Fitting an antibody to a GIY-YIG nuclease family protein

The antibody Fv in this post covers a mixed surface on a GIY-YIG nuclease family protein: strands bearing both hydrophobic and polar side chains, and beside them a helix with acidic residues and an exposed phenylalanine. The structures and binding effects are all model predictions, so experiments might tell a different story.

Target: MGYVYLILEGNIHGEELYKIGITKNDPQLRVKQLQTGNPNQVSLLHAYESKNYKKVEQWMHRKHAQSKTLAKNEWFNLTDEQVFSFIEDCKEADKTISFLLETNPFFN

Starting design: VH: QVQLQQSGPELVRPGVSVKISCKGSGYTFTEGDLHWVKQSHAESLEWIGVIKPDTGETNYNQKFKDKATMTVDISSSTAYLELARLTSEDSAIYYCARVREGKRTFYYWGQGTLVTVSS VL: DIVMTQTPKFLLVSAGDKVTITCKASQSVYFFLTWYQQKPGQSPKLLIYYASMRYAGVPDRFTGSGYGTDFTFTISTVQAEDLAVYFCQQTAGSTYTFGGGTKVEIK

Predicted complex (target, then binder):
Amino acid sequence: MGYVYLILEGNIHGEELYKIGITKNDPQLRVKQLQTGNPNQVSLLHAYESKNYKKVEQWMHRKHAQSKTLAKNEWFNLTDEQVFSFIEDCKEADKTISFLLETNPFFN
Amino acid sequence: QVQLQQSGPELVRPGVSVKISCKGSGYTFTEGDLHWVKQSHAESLEWIGVIKPDTGETNYNQKFKDKATMTVDISSSTAYLELARLTSEDSAIYYCARVREGKRTFYYWGQGTLVTVSS
Amino acid sequence: DIVMTQTPKFLLVSAGDKVTITCKASQSVYFFLTWYQQKPGQSPKLLIYYASMRYAGVPDRFTGSGYGTDFTFTISTVQAEDLAVYFCQQTAGSTYTFGGGTKVEIK
């Protein structure tokens, strides 16, 4: 079991970047790690718990691939609609992943 | 620097219409929707609606559907709010406000336009 | 429409006091709750969005919290320049709505 999380970082110019990541621990510990030495406010927006959290994260990264704005792979420029639907999108991905794991011997 | 510069105060008689403007500068005018807000008194803010500057599409608060008309002129980076058949209840400060593209938060506000409808 | 009930309507406080303002939504707005400050003679200014995220340049004495229907805005140690009307706003619905405002005065 682990979490897929959505974290927002807002810089001094009001720019907003969103991290889609994973952790086995409390997602608030990831906020604290990202906040260390960082003058920008960092906040946890969503956390989705799943046994398939690694595959769900990969799915979410592919879903938002067009919104990637930095050289680092885990940061995105999301719309408020994408932020709004994040948990439901994780649920949809998780349902599909679980079905494929049960029924497709080549899916991994 | 992002600025929303509104037209000056209006003193008008009941029954006429008024058209106020909001000129955007310091950003790409079509990036982010433009909203209008009515302030009748210090503790009363009402959302009038939103206009998409790139398409002209609008969504109105139902309360203002028969009162307000929002338009844009992309070439001048200016949005307009027209208020029809004015009554004393329309006396207020009217603000334009903008969001960033894909966002719902009013990051920037115009200075406001006072509309006074004399009886 | 989603009705935003903001309390209290008025606070008279001393410099250094803690100010607490609440907004209750008539249905879930998730975290799409914004706080604005309007000083006398000025336009509203963005303070907090996503219920708890301070906008750039907003001092850390301003905080927000909540999810769903119950939201709290706090000024930890109020200063003279914080004299203003404060508004919450929801943007979850198709019609955006504001709370009734809270006037904060410093004695």

Numbering is sequential along each chain, without an antibody numbering scheme. Binder residues are marked VH or VL, and unmarked residues belong to the target.

Trial 1 pairs VL Y49T with VL R54P, and I'd call that a big loser for predicted binding. VL Y49 hydrogen-bonds to E16, and the VL R54 backbone to Q41. Threonine may fall short and proline may distort the backbone, but the variant has no reliable modelled complex to check.

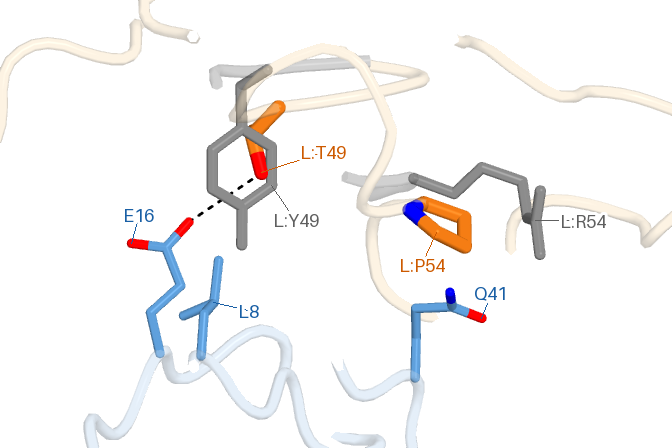
VL Y49T and VL R54P near L8, E16 and Q41, with old side chains gray, new ones orange and target residues blue. Each close-up shows one of several predicted models, with close polar atoms joined by dashes; a bond that most other predictions lack is treated as absent in the text.

Here's my read on VL F31T in trial 2: probably no real difference in predicted affinity. The phenylalanine rests against L45, H46 and V83, whereas threonine only grazes the first two. New packing elsewhere against V83 and F84 may compensate.

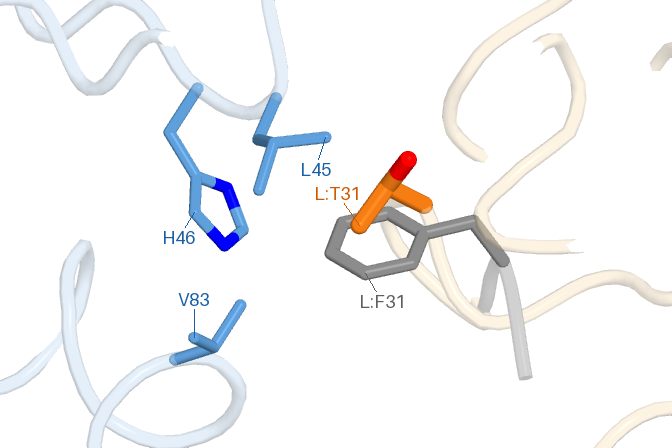
VL F31T beside L45, H46 and V83.

When trial 3 introduces VL M53H into CDR-L2, predicted binding improves. Histidine keeps methionine's contacts with L8 and Q41 and adds a hydrogen bond to S43, suggesting that a polar ring suits these partly polar strands. This becomes the running best.

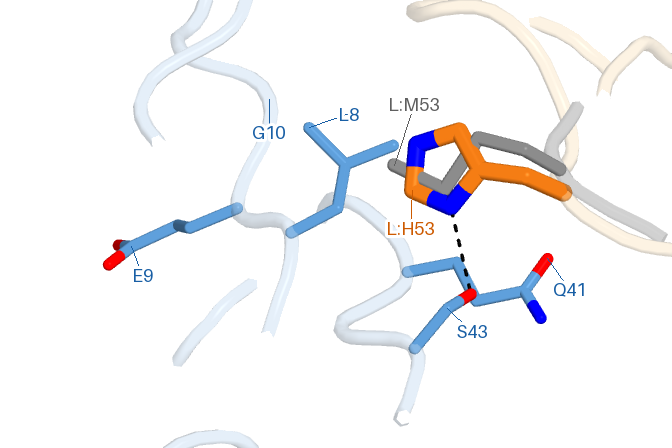
VL M53H with L8, Q41 and S43.

Trial 4, VH T105S, is predicted to underperform the running best. Both versions of this CDR-H3 residue only brush D80, and the contacts don't explain the loss.

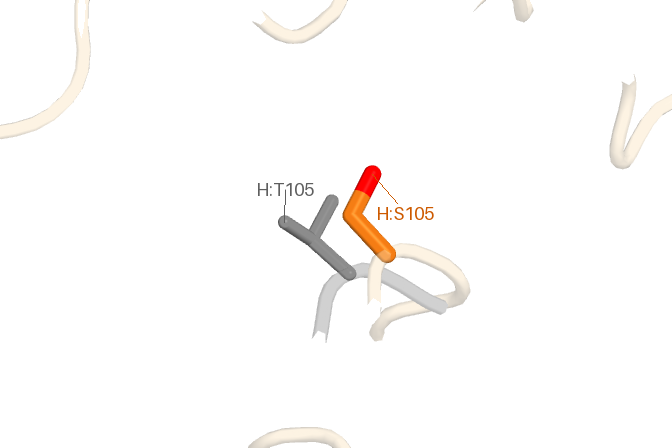
A close-up of VH T105S.

For trial 5's VH R100L, VH G102L, VH Y107M and VL F32E, the computed verdict is much worse binding. Beforehand, VH R100 forms a salt bridge with E16, VH Y107 hydrogen-bonds to it, VH G102 meets D80 backbone to backbone, and VL F32 lies against D80 and F84. No trustworthy pose emerges afterwards. Stripping partners from E16 and putting an acid near D80 could both hurt.

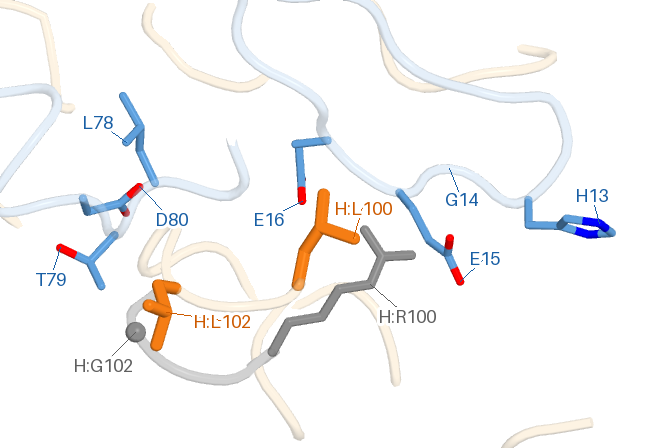
VH R100L and VH G102L laid onto the earlier design's pose, near G14, E16 and D80.

I'd call trial 6, VL Y30Q with VL L33V in CDR-L1, a predicted winner. Glutamine preserves tyrosine's packing against F84 and adds a hydrogen bond to its backbone, while VL F32 and VL A92 gain helix contacts. VL position 33 has no lasting contact either way, though it might help shape the loop. Both substitutions carry forward.

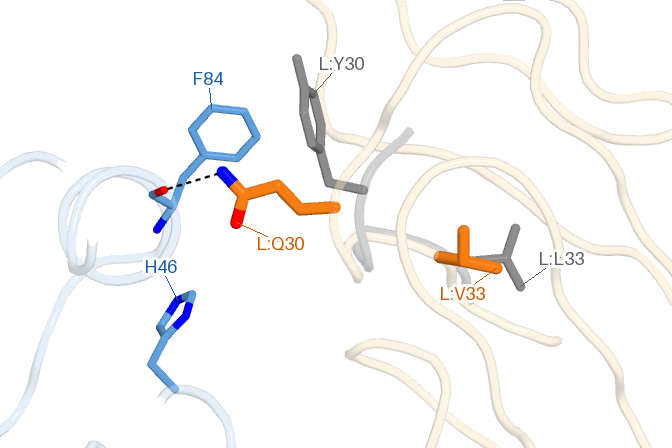
VL Y30Q and VL L33V with H46 and F84.

My read on trial 7, VL T95S, is probably no change in modelled affinity. Neither side chain engages the target steadily from this spot in CDR-L3.

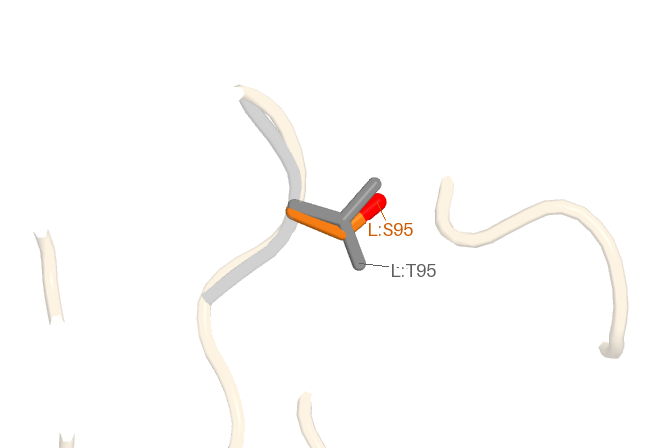
A close-up of VL T95S.

When trial 8 brings in VH R104L, VH Y107M, VL F31W and VL A56R, predicted binding weakens sharply. The original residues touch, respectively, D80, E16, the patch around L45 and, faintly, G14. Methionine cannot replace tyrosine's hydrogen bond and tryptophan may crowd its patch, but with no dependable structure the blame is uncertain.

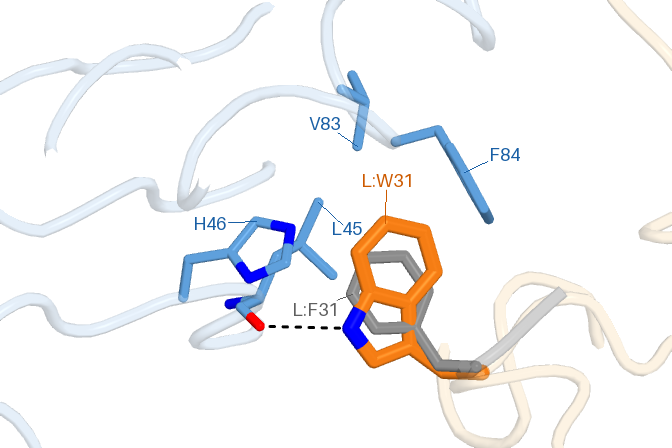
VL F31W among L45, H46, V83 and F84.

Trial 9, VH G102I with VL A56V, falls far behind the running best in the predictions. Isoleucine leans on T79 but loses glycine's backbone hydrogen bond to D80, while valine trades a slight touch on G14 for packing against I12. I suspect a branched side chain keeps CDR-H3 from approaching the helix as glycine does.

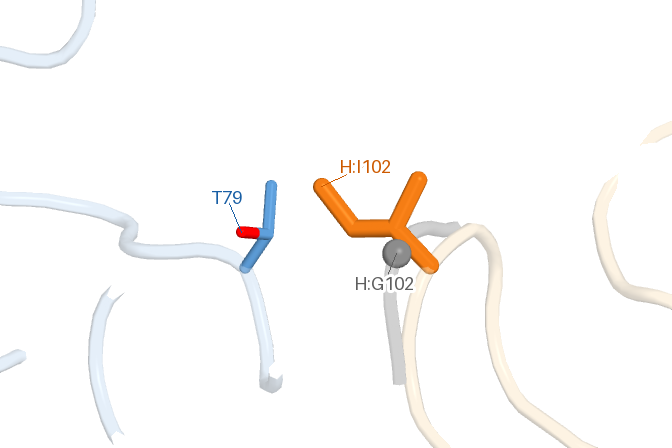
VH G102I next to T79.

The verdict on VH P53L and VH V99S in trial 10 is steady predicted binding. These positions, in CDR-H2 and CDR-H3, make no persistent target contact before or after.

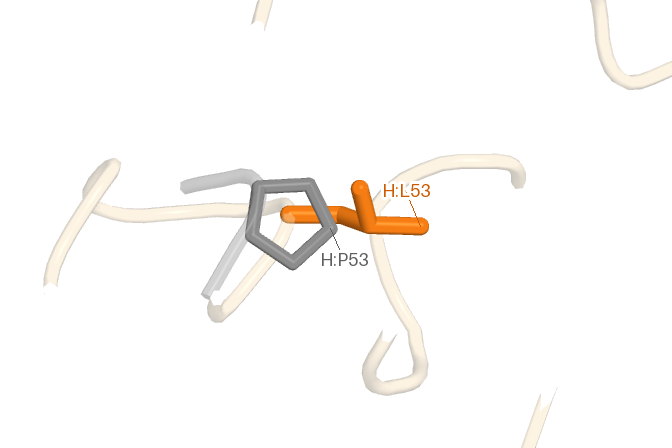
A close-up of VH P53L.

I'd call trial 11, VL V29G with VL F32S, neutral for predicted binding. VL position 29 stays off the interface, and serine keeps the F84 contact but gives up D80 and V83. VH R104 and VL Y50 now reach F84, perhaps offsetting this and other CDR-L1 losses.

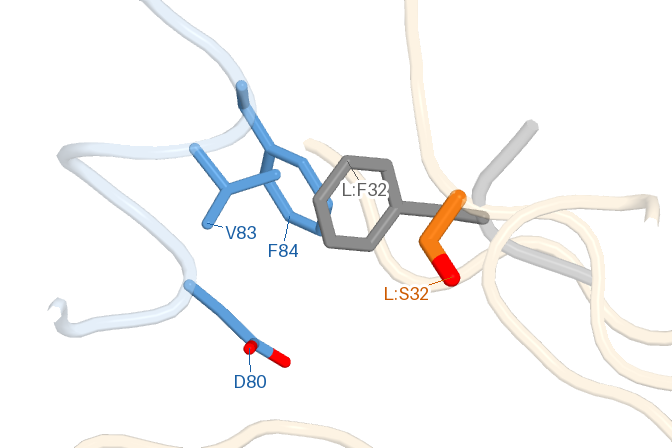
VL F32S facing D80, V83 and F84.

Here's my read on trial 12, which combines VH R100A, VL F32L, VL Y50D and VL R54K: probably a large loss in computed affinity. The variant cannot be placed with confidence. Alanine removes the charge that paired with E16, and aspartate replaces a ring that hydrogen-bonded to Y18 and D80, possibly repelling D80. The other two substitutions could disturb helix packing and the backbone bond to Q41.

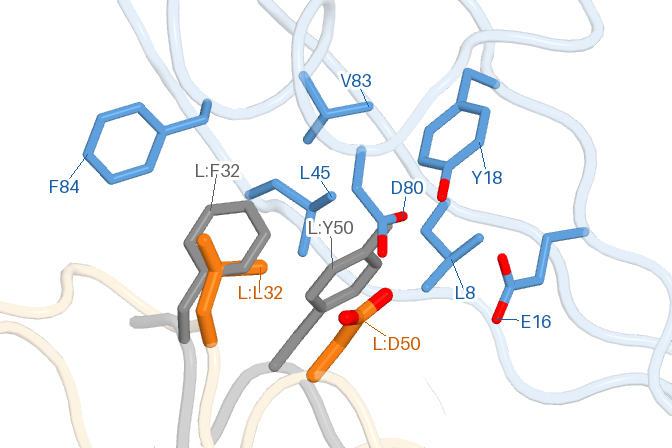
VL Y50D and VL F32L with Y18, L45, D80 and F84.

When trial 13 introduces VH V99S alone, predicted binding is essentially unchanged. As before, neither valine nor serine holds a contact with the target.

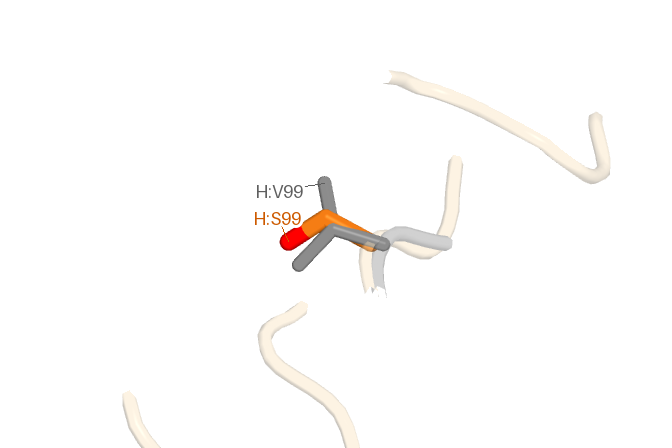
A close-up of VH V99S.

Trial 14, VH L34N, roughly matches the running best in modelled binding. This CDR-H1 position has no regular partner on the target with either residue.

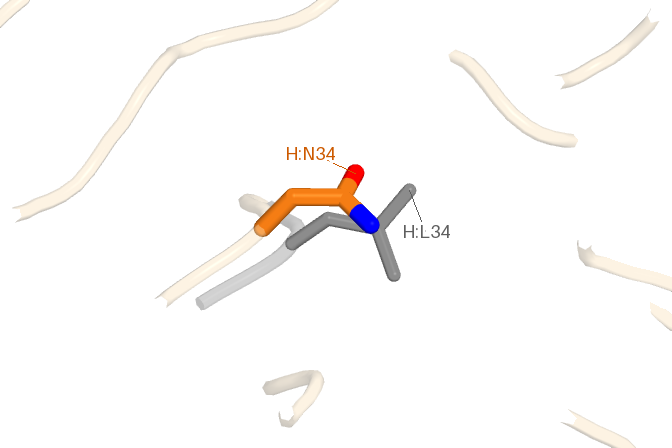
A close-up of VH L34N.

For VL V29T and VL Y50W in trial 15, the predicted verdict is far worse binding. VL position 29 still makes no stable contact. Tryptophan retains most of tyrosine's packing but loses L8 and the hydrogen bonds to Y18 and D80, so the missing hydroxyl is my leading suspect.

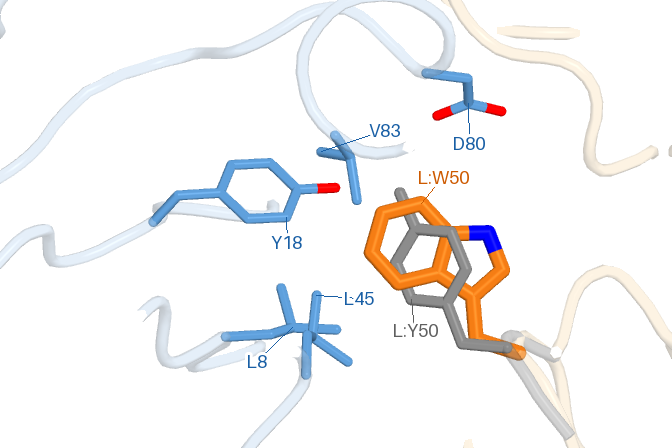
VL Y50W among L8, Y18, L45, D80 and V83.

Trial 16 combines VH T105S, VL F31V, VL Y55A and VL S94D, and I'd call it a winner for predicted binding. Serine still skims D80, valine keeps only L45 of phenylalanine's three partners, alanine drops a faint touch on G14, and VL position 94 stays out of steady contact. Elsewhere, VH K103 gains a salt bridge to E16, VH R104 meets F84 and VL Q30 meets H46, though some other contacts lapse. All four substitutions carry forward. None can take individual credit, and VH T105S alone was unfavorable in an earlier design.

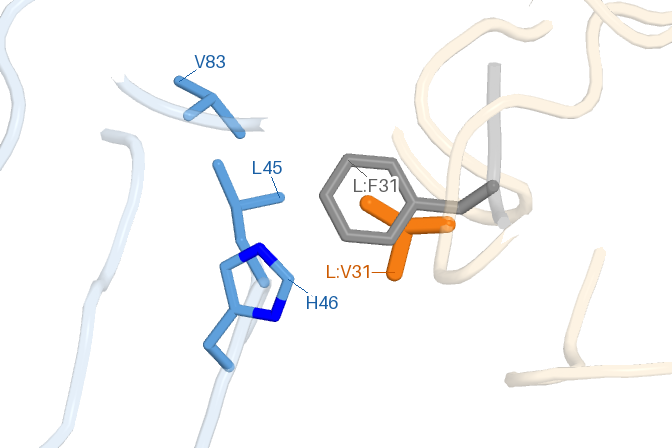
VL F31V beside L45, H46 and V83.

That design is the overall best, carrying VH T105S and, in VL, Y30Q, F31V, L33V, M53H, Y55A and S94D. It is predicted to bind far better than the start, with a confidently modelled interface.

Final design: VH: QVQLQQSGPELVRPGVSVKISCKGSGYTFTEGDLHWVKQSHAESLEWIGVIKPDTGETNYNQKFKDKATMTVDISSSTAYLELARLTSEDSAIYYCARVREGKRSFYYWGQGTLVTVSS VL: DIVMTQTPKFLLVSAGDKVTITCKASQSVQVFVTWYQQKPGQSPKLLIYYASHRAAGVPDRFTGSGYGTDFTFTISTVQAEDLAVYFCQQTAGDTYTFGGGTKVEIK

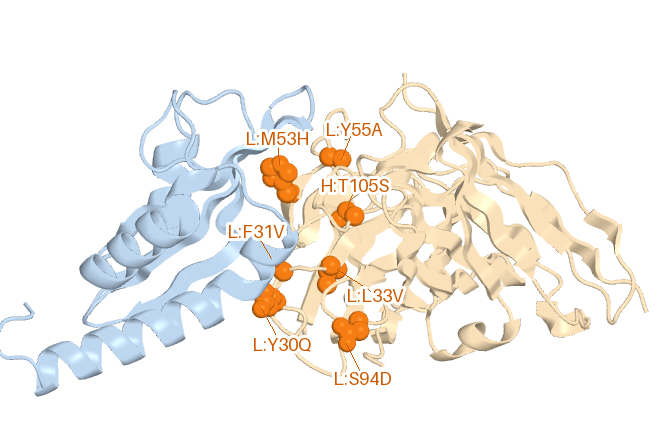
The final complex, with the target pale blue, the binder pale orange and side chains that differ from the start as orange spheres.

The predictions favor a binder that answers the target's E16 and D80 with positive charge and hydrogen bonds. VH R100, VH K103 and VL Y49 surround E16, while the backbones of VH G102 and VH R104 hold D80. Tyrosine at VL position 50 links Y18 to D80, and histidine at VL position 53 adds a bond to S43, the only improvement traced to a single substitution. Glutamine at VL position 30 appears to suit F84, and VL positions 31 and 32 can accept smaller side chains.

The changes to avoid are inferred from combined substitutions: bulk at VH position 102, acids facing D80, replacing VL Y50, and removing the polar partners of E16. On this surface, the models tend to prefer side chains that keep the existing packing and add a hydrogen bond.